# Designing a minibinder against a DUF2508 protein

The target was a DUF2508 domain-containing protein from Clostridiaceae, possibly one domain of a longer chain.

Target sequence: MDRRLILDVVFEKIQYTNEQKEIMYAIEDAKEEWDSANSMFQLVKDPQLIDYAIHKENAAKSKYLFYLAKAKELGICMNLGYTIEKG

Starting binder, 92 residues: SSDVDLLEDILDEIEEMDEDDQEFLGMVAANVTAYVAKNYSGRRARRLVRRGRRLIRRIRRNLRRARRSGSSSWRGYYERKYGKKYRRLYNQ

The two are predicted to dock like this:
Amino acid sequence: MDRRLILDVVFEKIQYTNEQKEIMYAIEDAKEEWDSANSMFQLVKDPQLIDYAIHKENAAKSKYLFYLAKAKELGICMNLGYTIEKG
Amino acid sequence: SSDVDLLEDILDEIEEMDEDDQEFLGMVAANVTAYVAKNYSGRRARRLVRRGRRLIRRIRRNLRRARRSGSSSWRGYYERKYGKKYRRLYNQ
């Protein structure tokens, strides 16, 4: 199942604000960018293209972590399983 | 019910996804599990809740392990994940 389709189904059943939905979609978009860059890294052989793919993957990961932090600020996180040790 | 079936499918998809997305997908799994626990009863719903909680516990453990391994730099991350290919790029 496509990651975006998972969210569409979840949003049909579980109530989120429009801002929360936008952040959750942005997280999945960043993850798809991350996977795409990783696929590029696997396929390319030119050292300059390998370097480009690594930087794209790193940028996508940074975007993912940014929106994940926003999701935590907006209370999308359930405390049940996601109090991750930051200290 | 058909809602429980659909929510089970969501948990199945989350469980099959790769480790890199586990923190976010764990949040989604927790929300789905809590929704089922609040809105449904019966043997199948309780089984699904128990499965969801087990999945969340596994994800928490994996994220703790990843944090404790001390990978704090993108160079370290890429070296571990892509070994030979990364070393060829940055060590030659």

The site was mostly helical. The binder's first helix lay along target residues M1 to K13, and its second crossed a hydrophobic patch including I27, L68 and C77, bordered by charged side chains. Its fourth and fifth helices covered the target's F41, I50 and I54.

All structures and outcomes here were computed, and none has experimental support. Each candidate was made from the best design so far, called the parent, and compared with it.

## 1. D9→I

Binder D9, in helix 1, had no steady contact with the target. The model suggested that isoleucine enhanced recognition, and this candidate became the parent. I9 packed against target M1, while binder M27 gained target K72 and binder F24 lost target Y64. A hydrophobic side chain probably suited the methionine better than a carboxylate did.

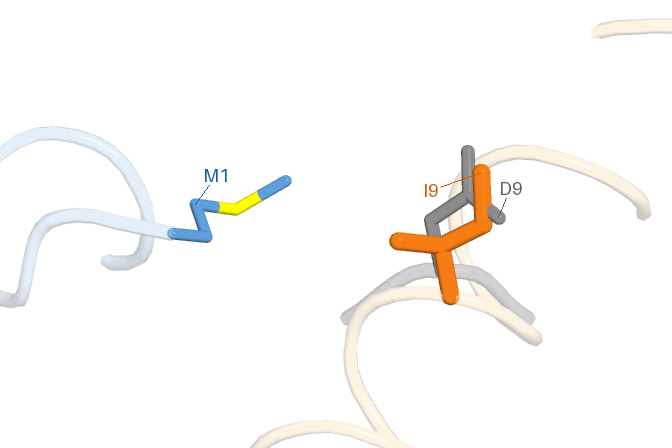
D9→I beside target M1, with the old side chain gray, the new one orange and target residues blue. Only one of the repeated predictions is pictured each time, with dashes for its possible hydrogen bonds; the discussion ignores those that don't recur across predictions.

## 2. Y77→R

Binder Y77, in helix 4, only grazed target E57 and K61. With arginine there, predicted affinity held steady, and the parent stayed. R77 found no lasting partner, suggesting that this position contributed little.

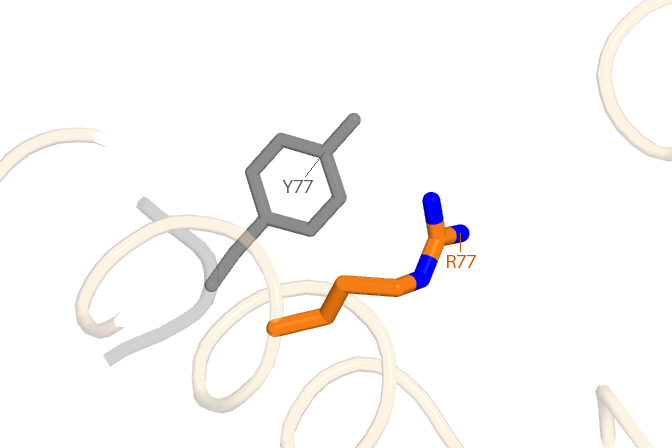
Y77→R, with the old binder laid onto the new pose and no target residue close enough to draw.

## 3. L89→Y

Binder L89, in helix 5, rested against target P47, I50 and D51. The tyrosine variant showed what was probably poorer predicted binding, and was dropped. Y89 kept only I50, and binder N31 and Y82 each lost a hydrogen bond. A rigid ring may have fitted here less easily than a flexible chain.

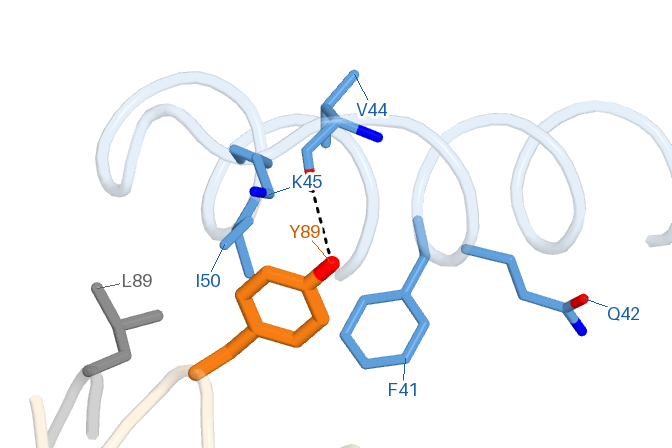
L89→Y near target F41, V44 and I50, with the old binder laid onto the new pose.

## 4. E13→R

Binder E13, in helix 1, packed against target M1 and hydrogen-bonded to its backbone. The arginine candidate was predicted to associate about as readily as the parent, which was retained. R13 lost those contacts and sat near the like-charged target R3, but binder F24 regained target Y64. The glutamate's contacts were apparently dispensable.

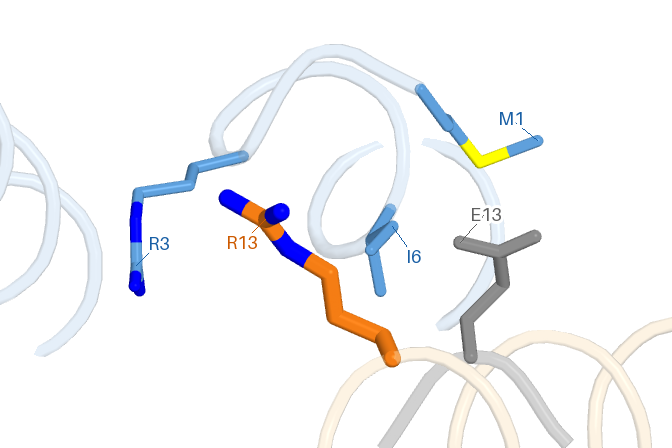
E13→R with target M1, R3 and I6.

## 5. D3→G, F24→H and A30→M

Binder D3, in helix 1, formed a salt bridge with target K13. In helix 2, F24 nestled among target L7, M24, I27, E28, L68 and I76, while A30 brushed C77. For this triple variant, predicted binding deteriorated sharply, so it was discarded.

The pose shifted, G3 lost the salt bridge, and M30 had no steady partner. H24 hydrogen-bonded to target E28 and Y64 but gave up most of the hydrophobic packing. That trade was a plausible cause, though the swaps were not separated.

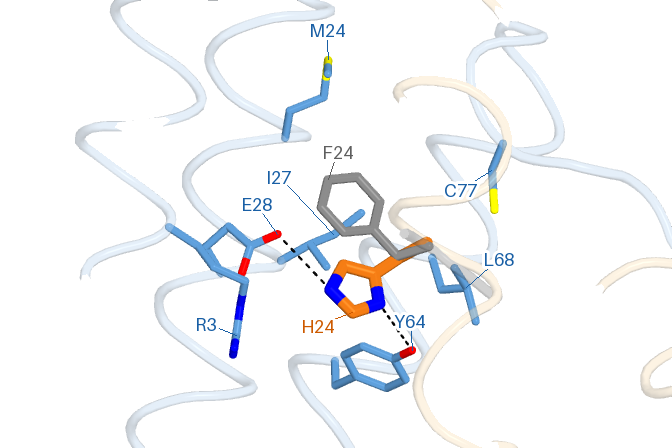
F24→H among target M24, I27, E28, Y64 and L68.

## 6. D21→S

Binder D21, in helix 2, had a salt bridge to target R3, packing with K31 and a hydrogen bond to Y64. Serine enhanced recognition in the model and joined I9 in the new parent.

S21 packed against target K31 and W34 and made a backbone hydrogen bond with Y64, while binder E13 took over the bridge to R3. In the starting design, D21 had lain near the acidic target E28, so a small neutral residue may have eased repulsion.

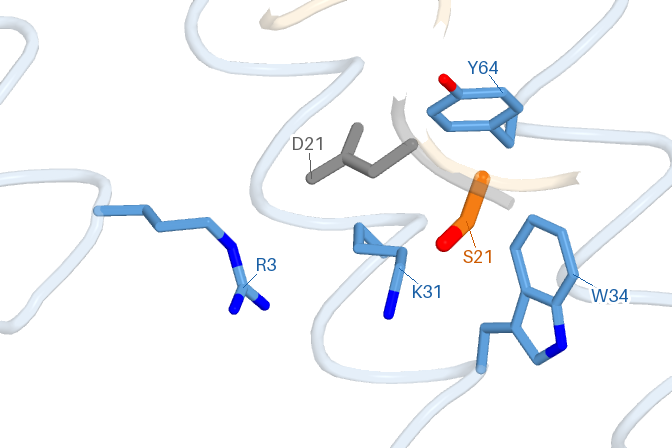
D21→S with target R3, K31, W34 and Y64.

## 7. S21→W

The next swap replaced that serine, with its contacts to target K31, W34 and Y64, by tryptophan. Predicted affinity fell, and serine stayed. W21 reached target R3, E28, K31 and Y64, but binder L6 and I9 lost packing on the target's first helix. The bulky ring probably disturbed the fit nearby.

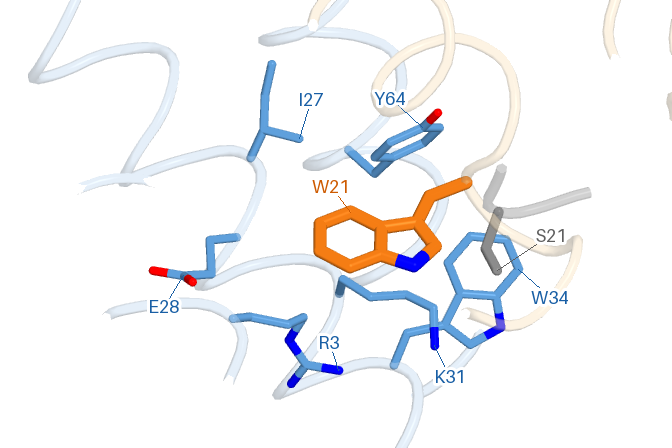
S21→W with target R3, E28, K31, W34 and Y64.

## 8. V32→L, Y35→Q and Y77→W

In binder helix 2, V32 packed against target V10 and I14, and Y35 lightly touched K13 and I14. Binder Y77 by now hydrogen-bonded to target E57. This variant showed much poorer predicted binding and was set aside.

L32 kept only I14, Q35 remained marginal, and W77 merely skimmed target K61. Binder E13 also lost its bridge to target R3. The decline could not be assigned to any one swap.

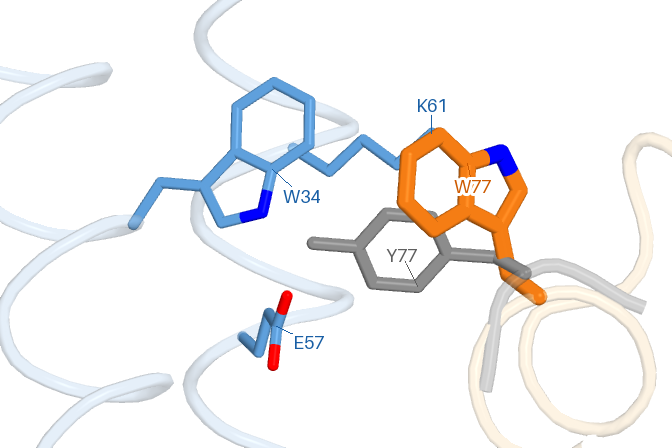
Y77→W near target W34, E57 and K61.

## 9. Y82→H

Binder Y82, in helix 4, packed against target F41 and hydrogen-bonded to N38. The histidine candidate was expected to associate about as readily as the parent and did not replace it. H82 kept F41 and bonded to target E57 instead, so either polar ring seemed adequate.

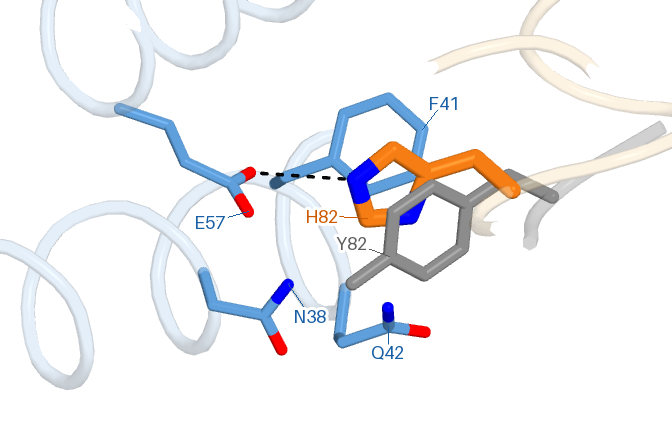
Y82→H with target N38, F41, Q42 and E57.

## 10. D20→E

Binder D20, in helix 2, made only glancing contact with target W34 and K61. With glutamate, modelled binding persisted essentially unchanged, and so did the parent. The longer side chain packed against W34, but the same charge with one extra methylene seemed to add little.

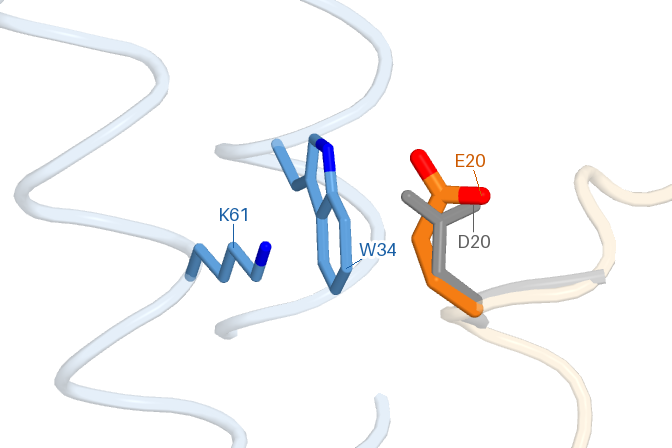
D20→E beside target W34 and K61.

## 11. E23→I

Binder E23, in helix 2, lay against target L68 and formed a salt bridge with K72. The model suggested that isoleucine severely hindered recognition, and glutamate stayed. I23 kept L68 but could not pair with K72, and binder D3 lost its bridge to target K13. Hydrophobic contact alone was apparently insufficient at this charged border.

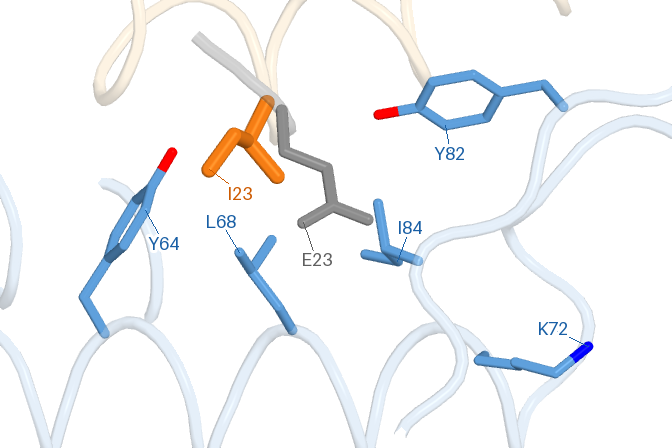
E23→I near target Y64, L68 and K72.

## 12. F24→G, M27→F and L89→F

Binder F24 filled the hydrophobic patch, M27 one turn along touched target K72, I76 and C77, and L89 met P47, I50 and D51. With all three swapped, predicted affinity plunged, and the candidate was rejected. It had no reliable pose from which to read contacts. Glycine would remove a central ring and could weaken helix 2, but either new phenylalanine might also have contributed.

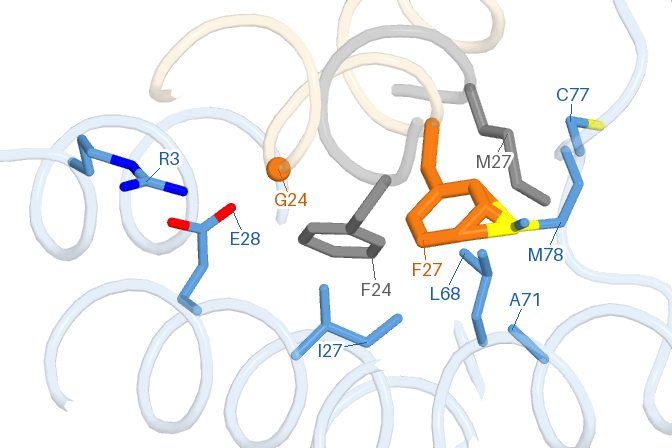
F24→G and M27→F with target I27, L68, C77 and M78.

## 13. S2→E, E13→D and F24→N

Binder S2, in helix 1, scarcely reached target K13, E13 paired with R3 and packed on I6, and F24 occupied the hydrophobic patch. This variant showed far poorer predicted binding and was abandoned. The model could not place it confidently. A small polar asparagine would be ill suited to the patch, although its effect was not isolated.

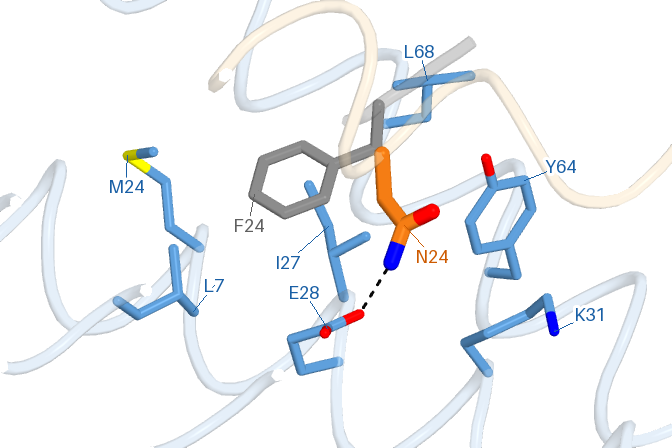
F24→N with target L7, M24, I27, Y64 and L68.

## 14. E13→P

Here binder E13, which contacted target R3 and I6, was changed alone. The proline candidate was predicted to associate far less readily, and the parent stood. P13 touched target M1 and I6, but binder D3 and I9 lost packing. Since arginine had been tolerated in an earlier parent, helix distortion was a likelier cause than the missing charge.

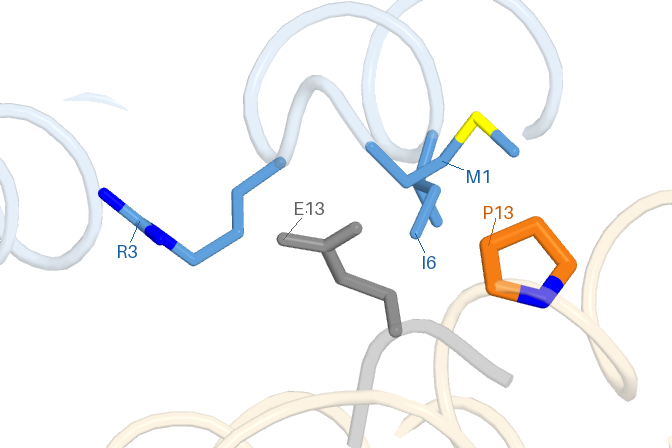
E13→P with target M1, R3 and I6.

## 15. M27→K

Binder M27 lay against target K72, I76 and C77. For the lysine variant, computed binding deteriorated greatly, so methionine was kept. K27 retained only C77, and binder helix 1 lost packing too. A positive charge was probably unwelcome on a largely nonpolar surface beside target K72.

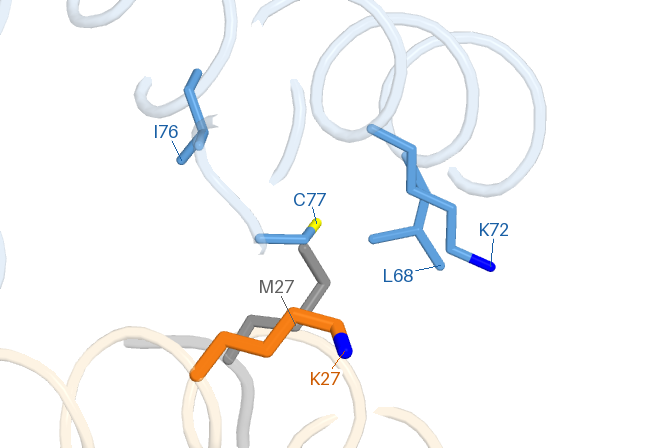
M27→K with target L68, K72, I76 and C77.

## 16. L25→W, G42→S and L89→R

Binder L25, in helix 2, touched only target R3, and G42, in a loop, had no steady contact. Binder L89 packed against target P47, I50 and D51. The model suggested that these swaps together enhanced recognition, and all three were kept.

W25 spread across target R3, I6, L7 and E28, and hydrogen-bonded to E28. R89 kept I50 and bonded to the backbone of target V44, while S42 found no partner. The indole's broad packing and the arginine's reach were both plausible contributors, but neither was tested alone.

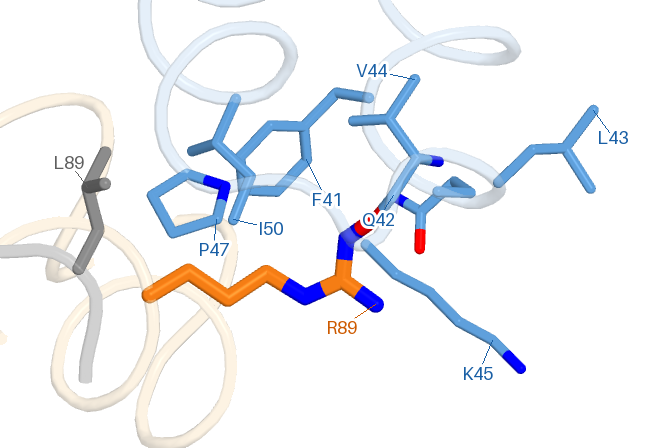
L89→R with target F41, V44, P47 and I50.

## The final design

The best design was candidate 16, carrying D9→I, D21→S, L25→W, G42→S and L89→R. Its interface was confidently modelled, and its predicted binding was far better than the starting binder's.

Final sequence: SSDVDLLEIILDEIEEMDEDSQEFWGMVAANVTAYVAKNYSSRRARRLVRRGRRLIRRIRRNLRRARRSGSSSWRGYYERKYGKKYRRRYNQ

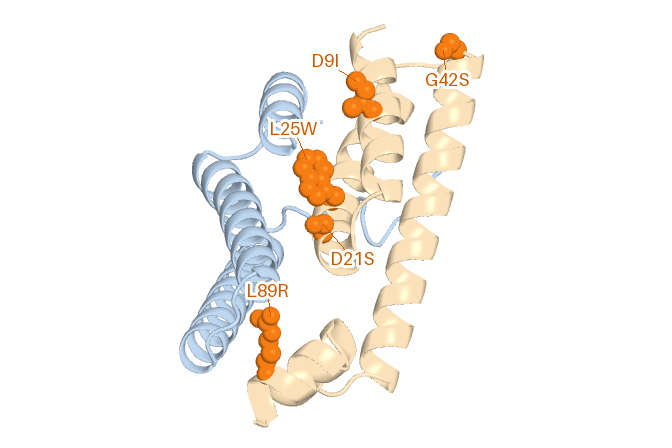
The final complex, with the target pale blue, the binder pale orange and side chains that differ from the start as orange spheres.

## What this target wanted

The predictions favored an interface centered on binder helix 2, with an acid at 23 facing target K72, a small neutral residue at 21, and methionine at 27 against target I76 and C77. They also favored phenylalanine at 24 in the hydrophobic patch, though it was only ever replaced alongside other swaps.

On the flanks, they favored a hydrophobic residue at binder position 9 against target M1, and either tyrosine or histidine at 82 against target F41. Tryptophan at 25 and arginine at 89 were supported only in combination. Binder positions 20 and 77 tolerated their single swaps without gain.

The binder changes to avoid, by these predictions, were proline within helix 1, bulk at 21, loss of the acid at 23, a positive charge at 27 and, less certainly, small or polar residues at 24 and an aromatic ring at 89.